# Tuning a minibinder against an Acetobacteraceae protein

The target is a Tat pathway signal sequence domain protein from Acetobacteraceae, or possibly one domain of it.

Target sequence: MMRRAFLAAAASSLAACVSTSSTLTPAQQAESQRWAAAVSAKIRSRIYYPRDPASPQPLTSGTVHVRFSVASSGAIYTPQVMQGSGYPIFDSAALMIVLSASPLPPPPAFLLNDDGTLSLRQRISFVPPGASPPI

Starting minibinder, 85 residues: DREIIIRIIAIIFKKIFEKLFEFFKKNGDIDELQRLSSRYFAKFVKKFPHEFHYIIYYYYEEFQKFIDFLEKLSGKKKKKKTIDI

Predicted starting complex, target first:
């Protein structure tokens, strides 16, 4: 059977988490939701369960909260861990995952801040291979 | 063998940093520094994912300080919209 276990997708609440604003038209809101979904899908496609071959480690789960900026070109700038998982191997992997997704689809211009960038936050969850997603 | 891996990682990171620093020093264009660093990081992650992960993992604080440096140069003190995805 196909792997639904990968559906880290569940994380996805993210398209729905794009902030609604009364200043955006319905078309702009739909565009921003599609863009956010595409961004989340690209980042999630890069998720892997990290192993440090120099150090044995228990197979555990963890969630890392990352923040980064996206330029008008889609380039990813300045990824940082806002809240670590308690496991440095996951925290560093989360930064790798975000960096590996660059460039992202260019953000719609109406979402950009005055400096031509947009700040994003994303949770990245690590689940051992073969484990069920959290209930 | 860890020392050999660390030495290789340090040479690669130093080469990247020197190119970024030379660009900034020559042009003074902070936006171009951001673009160049983003491009080099994305390429390095693709070509040398294991080695770059070692850099971030073993030199986590230094990496975060470099990121903070880039943010300070870009004037990121202004209030910015943030989207949760």
């Amino acid at each position: 059977m196909m792997r639904r276990a990968f559906l880290a997708a569940a994380a996805s609440s993210l398209a729905a988490c794009v902030s609604t604003s009364s200043t955006l038209t319905p078309a702009q809101q739909a565009e921003s939701q599609r863009w956010a979904a595409a961004v989340s899908a690209k980042i999630r496609s890069r998720i892997y369960y990290p192993r440090d071959p120099a150090s044995p480690q228990p197979l555990t789960s963890g969630t890392v909260h990352v923040r980064f900026s996206v330029a008008s070109s889609g380039a990813i700038y300045t990824p940082q861990v806002m809240q670590g998982s308690g496991y440095p191997i996951f925290d560093s992997a989360a930064l790798m995952i975000v960096l590996s997704a660059s460039p992202l689809p260019p953000p719609p211009a109406f979402l950009l801040n005055d400096d031509g960038t947009l700040s994003l936050r994303q949770r990245i969850s690590f689940v051992p291979p073969g484990a069920s997603p959290p209930i | 063998d860890r020392e050999i891996i660390i030495r290789i990682i340090a040479i690669i990171f130093k080469k990247i940093f020197e190119k970024l620093f030379e660009f900034f020093k020559k042009n003074g264009d902070i936006d171009e520094l951001q673009r160049l660093s983003s491009r080099y990081f994305a390429k390095f992650v693709k070509k040398f994912p294991h080695e770059f992960h070692y850099i971030i993992y073993y030199y986590y604080e230094e990496f975060q300080k470099f990121i903070d440096f880039l943010e300070k140069l870009s004037g990121k003190k202004k209030k910015k919209k943030t989207i949760d995805i």

The site has two parts. The binder's helices cover a target helix bearing Ser92, Leu95, Met96 and Leu99, along with a neighboring stretch from Ile76 to Val81. The binder's tail pairs with a target strand at Ser119 and Arg121.

All structures and binding outcomes here are computed predictions, not measurements. Each variant is built on the best design so far, called the template.

## 1. Q64N and E71I

Here's what Q64N and E71I do to this binder: they raise its predicted affinity.

Binder Glu71 forms a salt bridge with target Arg67 and a hydrogen bond to Thr78. Isoleucine gives up both and rests against the target's Thr78 and Gln80, while binder position 64 only grazes the surface before and after. Nonpolar packing may suit this spot better, though neither mutation can take sole credit. Both enter the template.

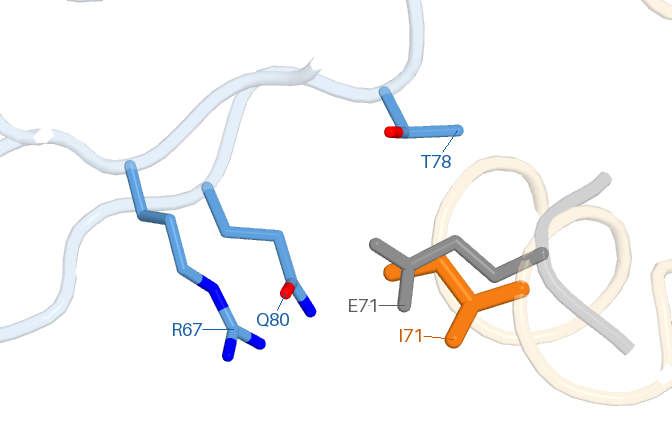
E71I beside target Arg67, Thr78 and Gln80, with the old side chain gray, the new one orange and target residues blue. In every panel, a dashed line is a polar contact in that particular model; some don't hold up in repeat predictions, and the text doesn't count them.

## 2. H50E and F63Y

In this model, H50E and F63Y appear to leave the binder about as good at binding the target as before.

Binder position 50 has no lasting contact in either form. At 63, tyrosine adds a hydrogen bond to the backbone of target Pro79 and keeps Leu95, but loses Leu99. The trade may simply cancel out, and the template stays.

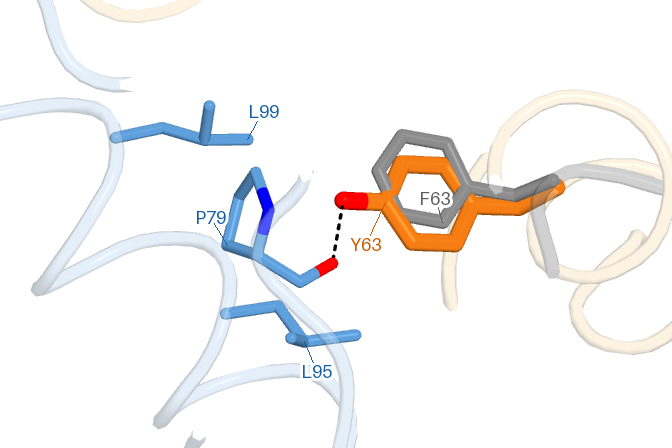
F63Y with target Pro79, Leu95 and Leu99.

## 3. I4L, V45A and S74R

Predicted affinity after I4L, V45A and S74R stands above the template's.

Binder Ala45 touches target Met96, Leu99 and Ser100, just as valine does. Nearby, binder Ala42 now reaches target Ser102, and binder Lys46 meets target Ser100 and hydrogen-bonds to the Ser102 backbone. The smaller side chain plausibly lets the helix settle closer. Binder Leu4 makes no steady contact and Arg74 only brushes target Asp115, but either could contribute. All three mutations carry forward.

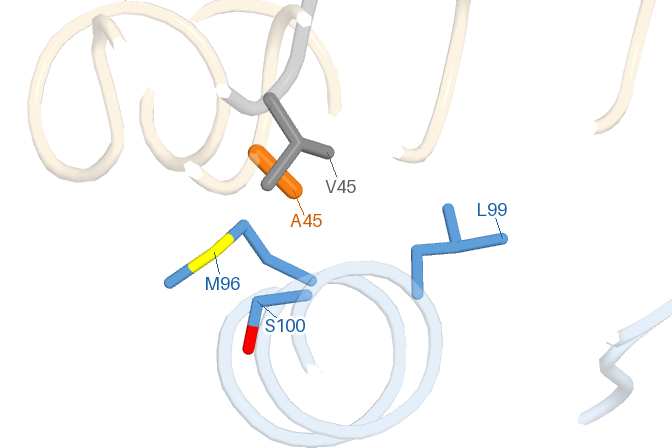
V45A with target Met96, Leu99 and Ser100.

## 4. Y60I and D68H

For the Y60I and D68H variant, we'd expect binding to be far weaker than the template's.

Binder Tyr60 lies across target Asp91, Ser92 and Leu95. Isoleucine merely skims the target's Met96 and Leu99, and the binder shifts. Since histidine at 68 preserves the hydrogen bond to target Gln80, losing the tyrosine is the likelier cause. Neither mutation is kept.

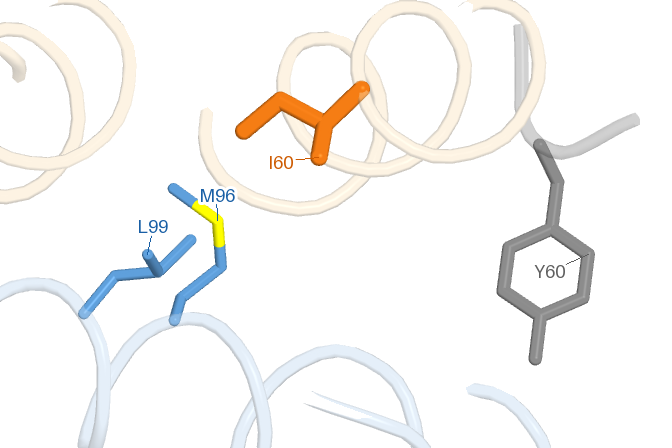
Y60I with target Met96 and Leu99, the old binder laid onto the new pose.

## 5. Q34K and A42V

The predicted outcome for Q34K and A42V, compared with the template, is a large loss.

Binder Gln34 sits against target Tyr77, which lysine hardly reaches. Valine at 42 keeps target Ser102 and adds Leu99, yet contacts elsewhere disappear, including binder Tyr57 against target Ser92. The branched side chain may wedge a close-fitting helix outward, although the loosened Tyr77 contact could matter too.

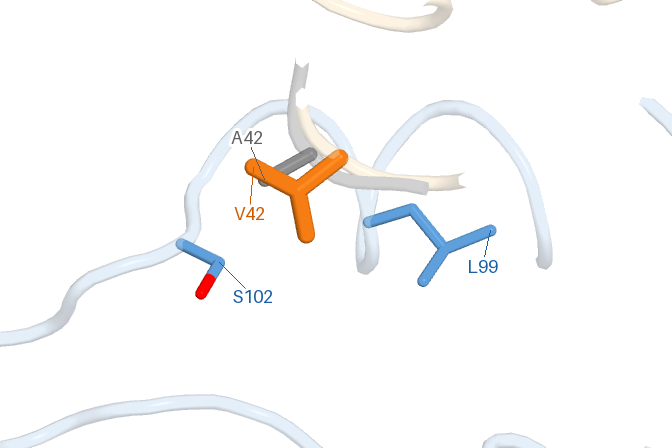
A42V with target Leu99 and Ser102.

## 6. F52W, Y60F and I83Q

Computed affinity following F52W, Y60F and I83Q turns out much lower.

Binder Ile83 nestles among target Leu111, Leu118 and Leu120 while its backbone pairs with Ser119 and Arg121. Polar glutamine, a poor match for leucines, holds none of this. Tryptophan at 52 loses target Leu99, and phenylalanine at 60 slides toward target Met96 and Leu99 as the binder shifts. With both parts of the site disturbed, no single cause stands out.

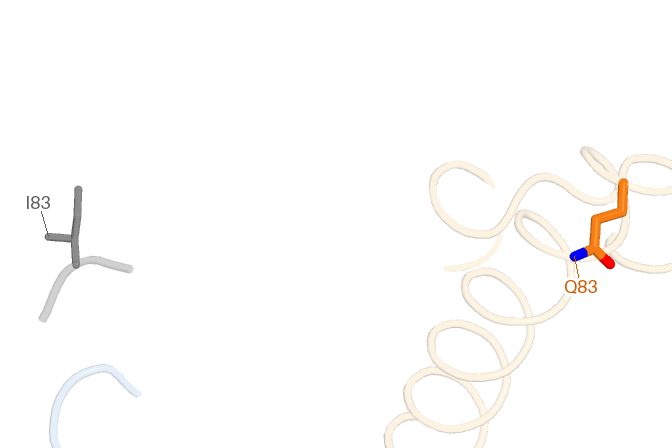
I83Q, with the old binder laid onto the new pose and no target residue near enough to draw.

## 7. Q34M and A45L

Together, Q34M and A45L lower this binder's predicted affinity.

Methionine at 34 keeps target Tyr77 and adds Thr78. Leucine at 45 loses target Leu99, and the binder's Ala42 and Lys46 give up the contacts that appeared in variant 3. That reversal suggests that bulk at 45 holds the helix away from the target. The template is unchanged.

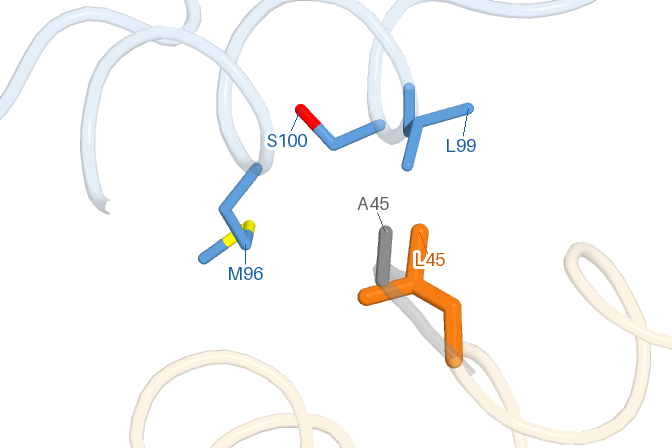
A45L with target Met96, Leu99 and Ser100.

## 8. S38N and I71E

In this model, S38N and I71E appear to leave the binder worse at binding the target.

Binder Ser38 hydrogen-bonds to the backbone of target Ile76, a bond the longer asparagine fails to make. Glutamate at 71 restores the salt bridge to target Arg67 and the hydrogen bond to Thr78, but drops the packing against Gln80. Either mutation could be responsible. As in variant 1, the design with this salt bridge fares worse.

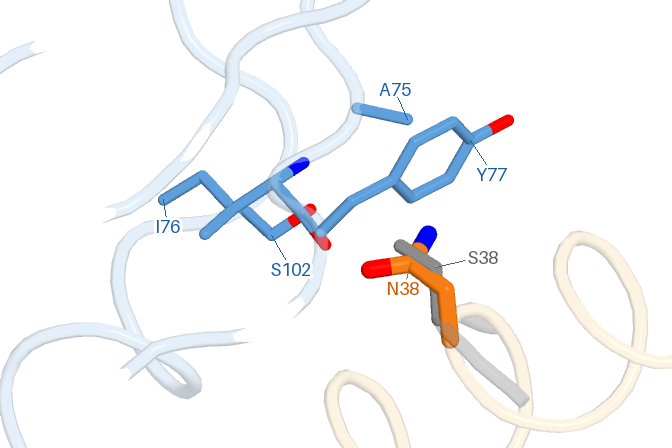
S38N with target Ala75, Ile76, Tyr77 and Ser102.

## 9. S38V and I56Y

Modelled affinity after S38V and I56Y stands far below the template's.

The variant cannot be placed reliably, so only the old contacts offer clues. Valine lacks the hydroxyl that links binder Ser38 to target Ile76, and tyrosine may be too large for the space binder Ile56 fills against target Ser92 and Met96.

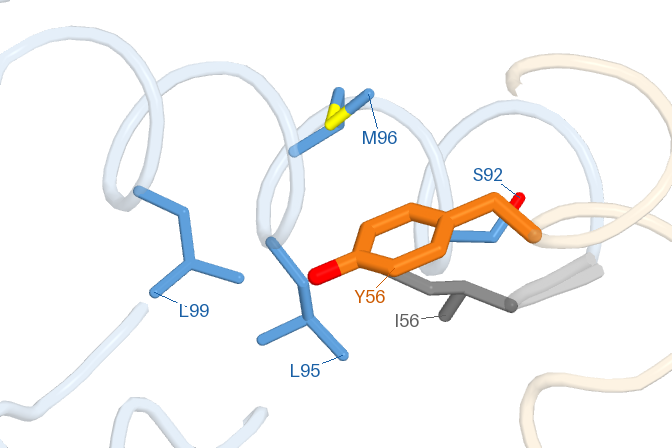
I56Y with target Ser92, Leu95, Met96 and Leu99.

## 10. K46G and Y60I

With K46G and Y60I, we'd expect much weaker binding than the template's.

Again the binder's position is uncertain. Glycine removes the side chain that reaches target Ser100 and Ser102, and it tends to destabilize helices. Isoleucine at 60 removes the ring lying on the target helix, a loss shared with variant 4. Both could hurt.

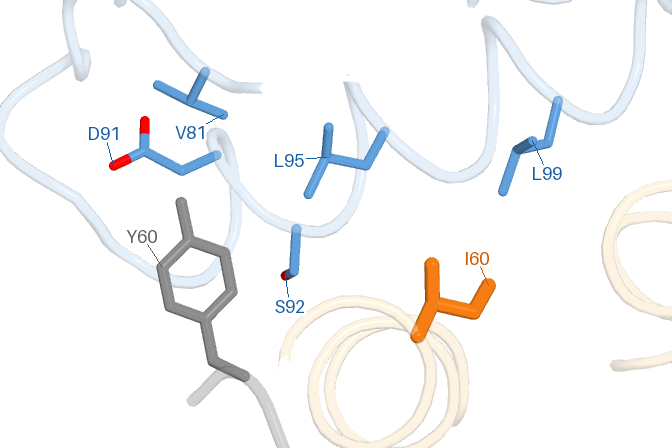
Y60I with target Val81, Asp91, Ser92, Leu95 and Leu99, the variant laid onto the template's pose.

## 11. I11T and Q34M

Against the template, the predicted outcome for I11T and Q34M is a gain.

Binder position 11 stays out of steady contact. Methionine at 34, flexible and nonpolar, lies against target Tyr77 and extends to Thr78. That is the visible improvement, although an indirect effect of I11T remains possible. It also points to A45L as the likelier problem in variant 7. I11T and Q34M join the template.

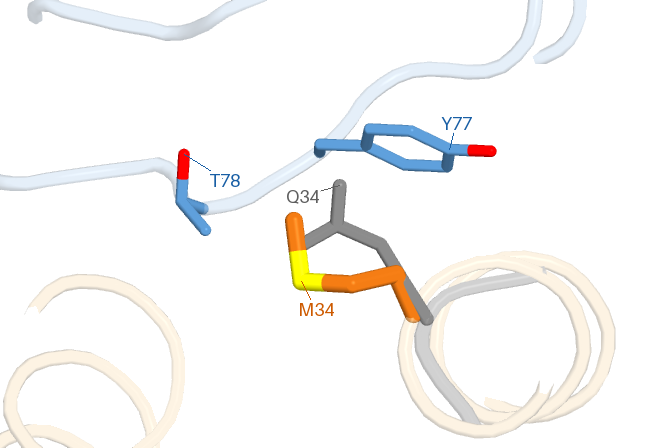
Q34M with target Tyr77 and Thr78.

## 12. I9V and F63Y

Predicted affinity following I9V and F63Y turns out essentially unchanged.

Neither residue at binder position 9 engages the target. Tyrosine at 63 again exchanges target Leu99 for a hydrogen bond to the Pro79 backbone. Seen alongside variant 2, this suggests that either aromatic ring serves. The template keeps Ile9 and Phe63.

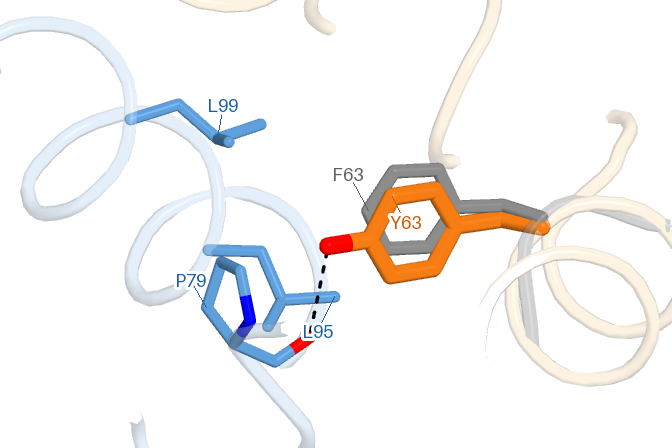
F63Y beside target Pro79, Leu95 and Leu99.

## 13. Y54R, T82V and I85A

Here's what Y54R, T82V and I85A do: they sharply lower predicted affinity.

The binder adopts a different pose. Arginine at 54 loses tyrosine's hydrogen bond to the backbone of target Arg51. In the tail, position 82 leaves target Ser119, and position 85 loses both its packing against target Ala36, Val39 and Gln122 and its backbone pairing with Arg121. Alanine may be too small to anchor the tail, but the three effects cannot be separated.

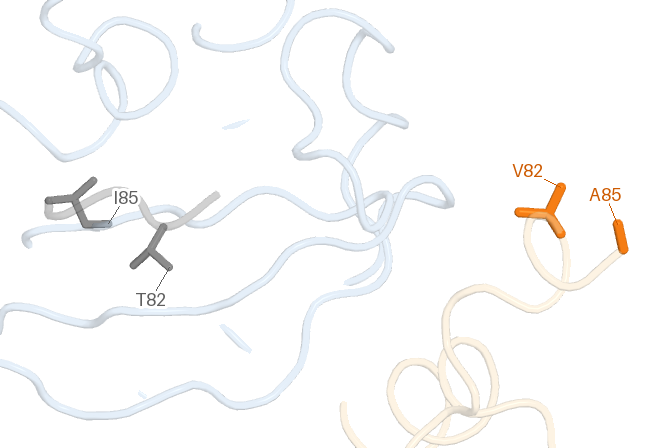
I85A and T82V, with the old binder laid onto the new pose and no target residue near enough to draw.

## 14. Y58E and R74K

In this model, Y58E and R74K appear to leave binding much as it was.

Binder position 58 has no persistent contact either way. Binder Arg74 only grazes target Tyr77, Asp115 and Thr117, so little seems lost when lysine lets go. Binder Met34 also slips off target Thr78 without evident cost. The template stays.

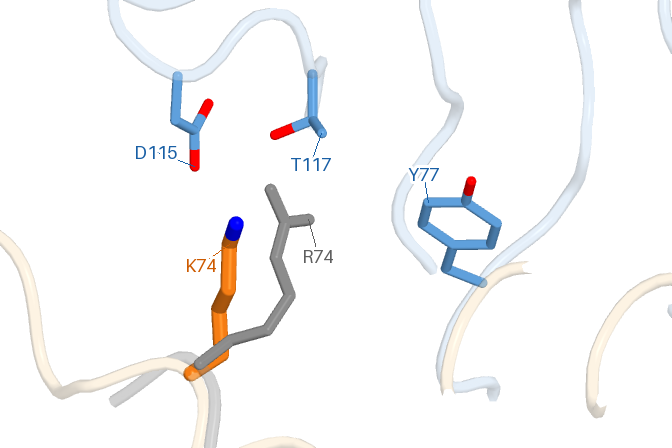
R74K with target Tyr77, Asp115 and Thr117.

## 15. A45L and K81D

Computed affinity after A45L and K81D falls far below the template's.

Binder Lys81 hydrogen-bonds to the backbone of target Phe110, Leu111 and Leu112. Backbone carbonyls welcome lysine's positive amine, whereas the short, negative aspartate cannot donate to them and only brushes target Asn113 and Ser119. Leucine at 45 again loses target Leu99. The drop exceeds that of variant 7, suggesting that K81D adds damage of its own.

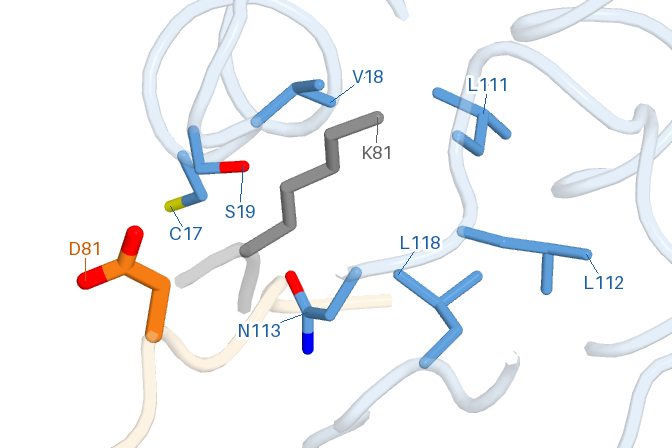
K81D with nearby target residues, including Leu111, Leu112, Asn113 and Leu118.

## 16. F52L and Y60F

For the F52L and Y60F variant, we'd expect binding to be far weaker than the template's.

Leucine at 52 no longer reaches target Leu99. Phenylalanine at 60 leaves target Asp91 and Ser92 for Pro79, Met96 and Leu99, keeping Leu95. The binder shifts, and its Met34 and Ser38 lose their respective holds on target Tyr77 and Ile76. Tyrosine's hydroxyl may keep the ring near the polar residues, but both Y60F variants also mutate position 52, so this remains an inference.

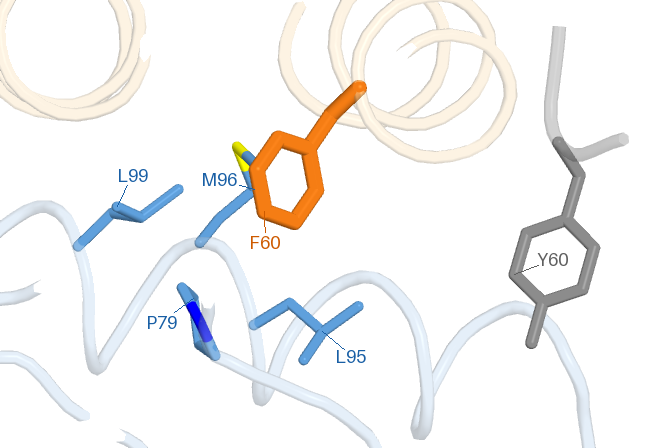
Y60F with target Pro79, Leu95, Met96 and Leu99, the old binder laid onto the new pose.

## What this target wants

The best design is variant 11, carrying I4L, I11T, Q34M, V45A, Q64N, E71I and S74R. It is predicted to bind far better than the start, with a confidently modelled interface.

Final sequence: DRELIIRIIATIFKKIFEKLFEFFKKNGDIDELMRLSSRYFAKFAKKFPHEFHYIIYYYYEEFNKFIDFLIKLRGKKKKKKTIDI

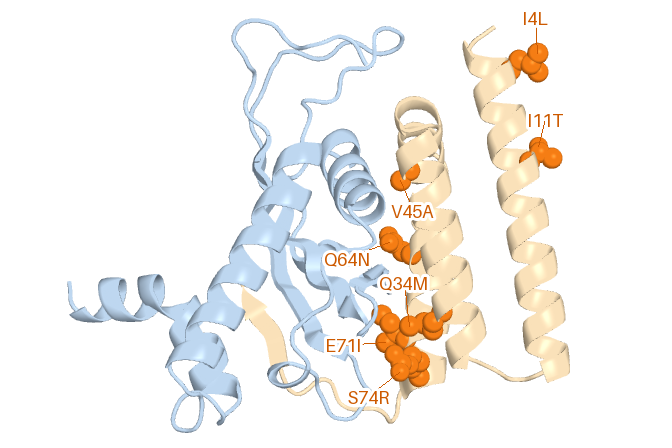
The final complex, with the target pale blue, the binder pale orange and side chains that differ from the start as orange spheres.

Over the target helix, the predictions favor aromatic and nonpolar binder residues: Phe41, Phe52, Ile56, Tyr57 and Tyr60, with phenylalanine or tyrosine at 63. Every variant replacing Tyr60 fares far worse, though always alongside other mutations. Binder His53, never mutated, supplies hydrogen bonds to target Tyr48 and Ser92.

Where the binder's second helix comes close, they favor small residues at 38, 42 and 45: a hydrogen-bonding serine and two alanines, followed by Lys46 reaching the target backbone. Around target Tyr77 and Thr78, they lean toward the binder's nonpolar Met34 and Ile71. In the tail, they favor Lys81 for its backbone hydrogen bonds, and Ile83 and Ile85 as hydrophobic anchors for the paired strand.

The predictions argue against added bulk at binder positions 38, 42 and 45, a negative charge at 81, and polar or undersized replacements for the tail's isoleucines.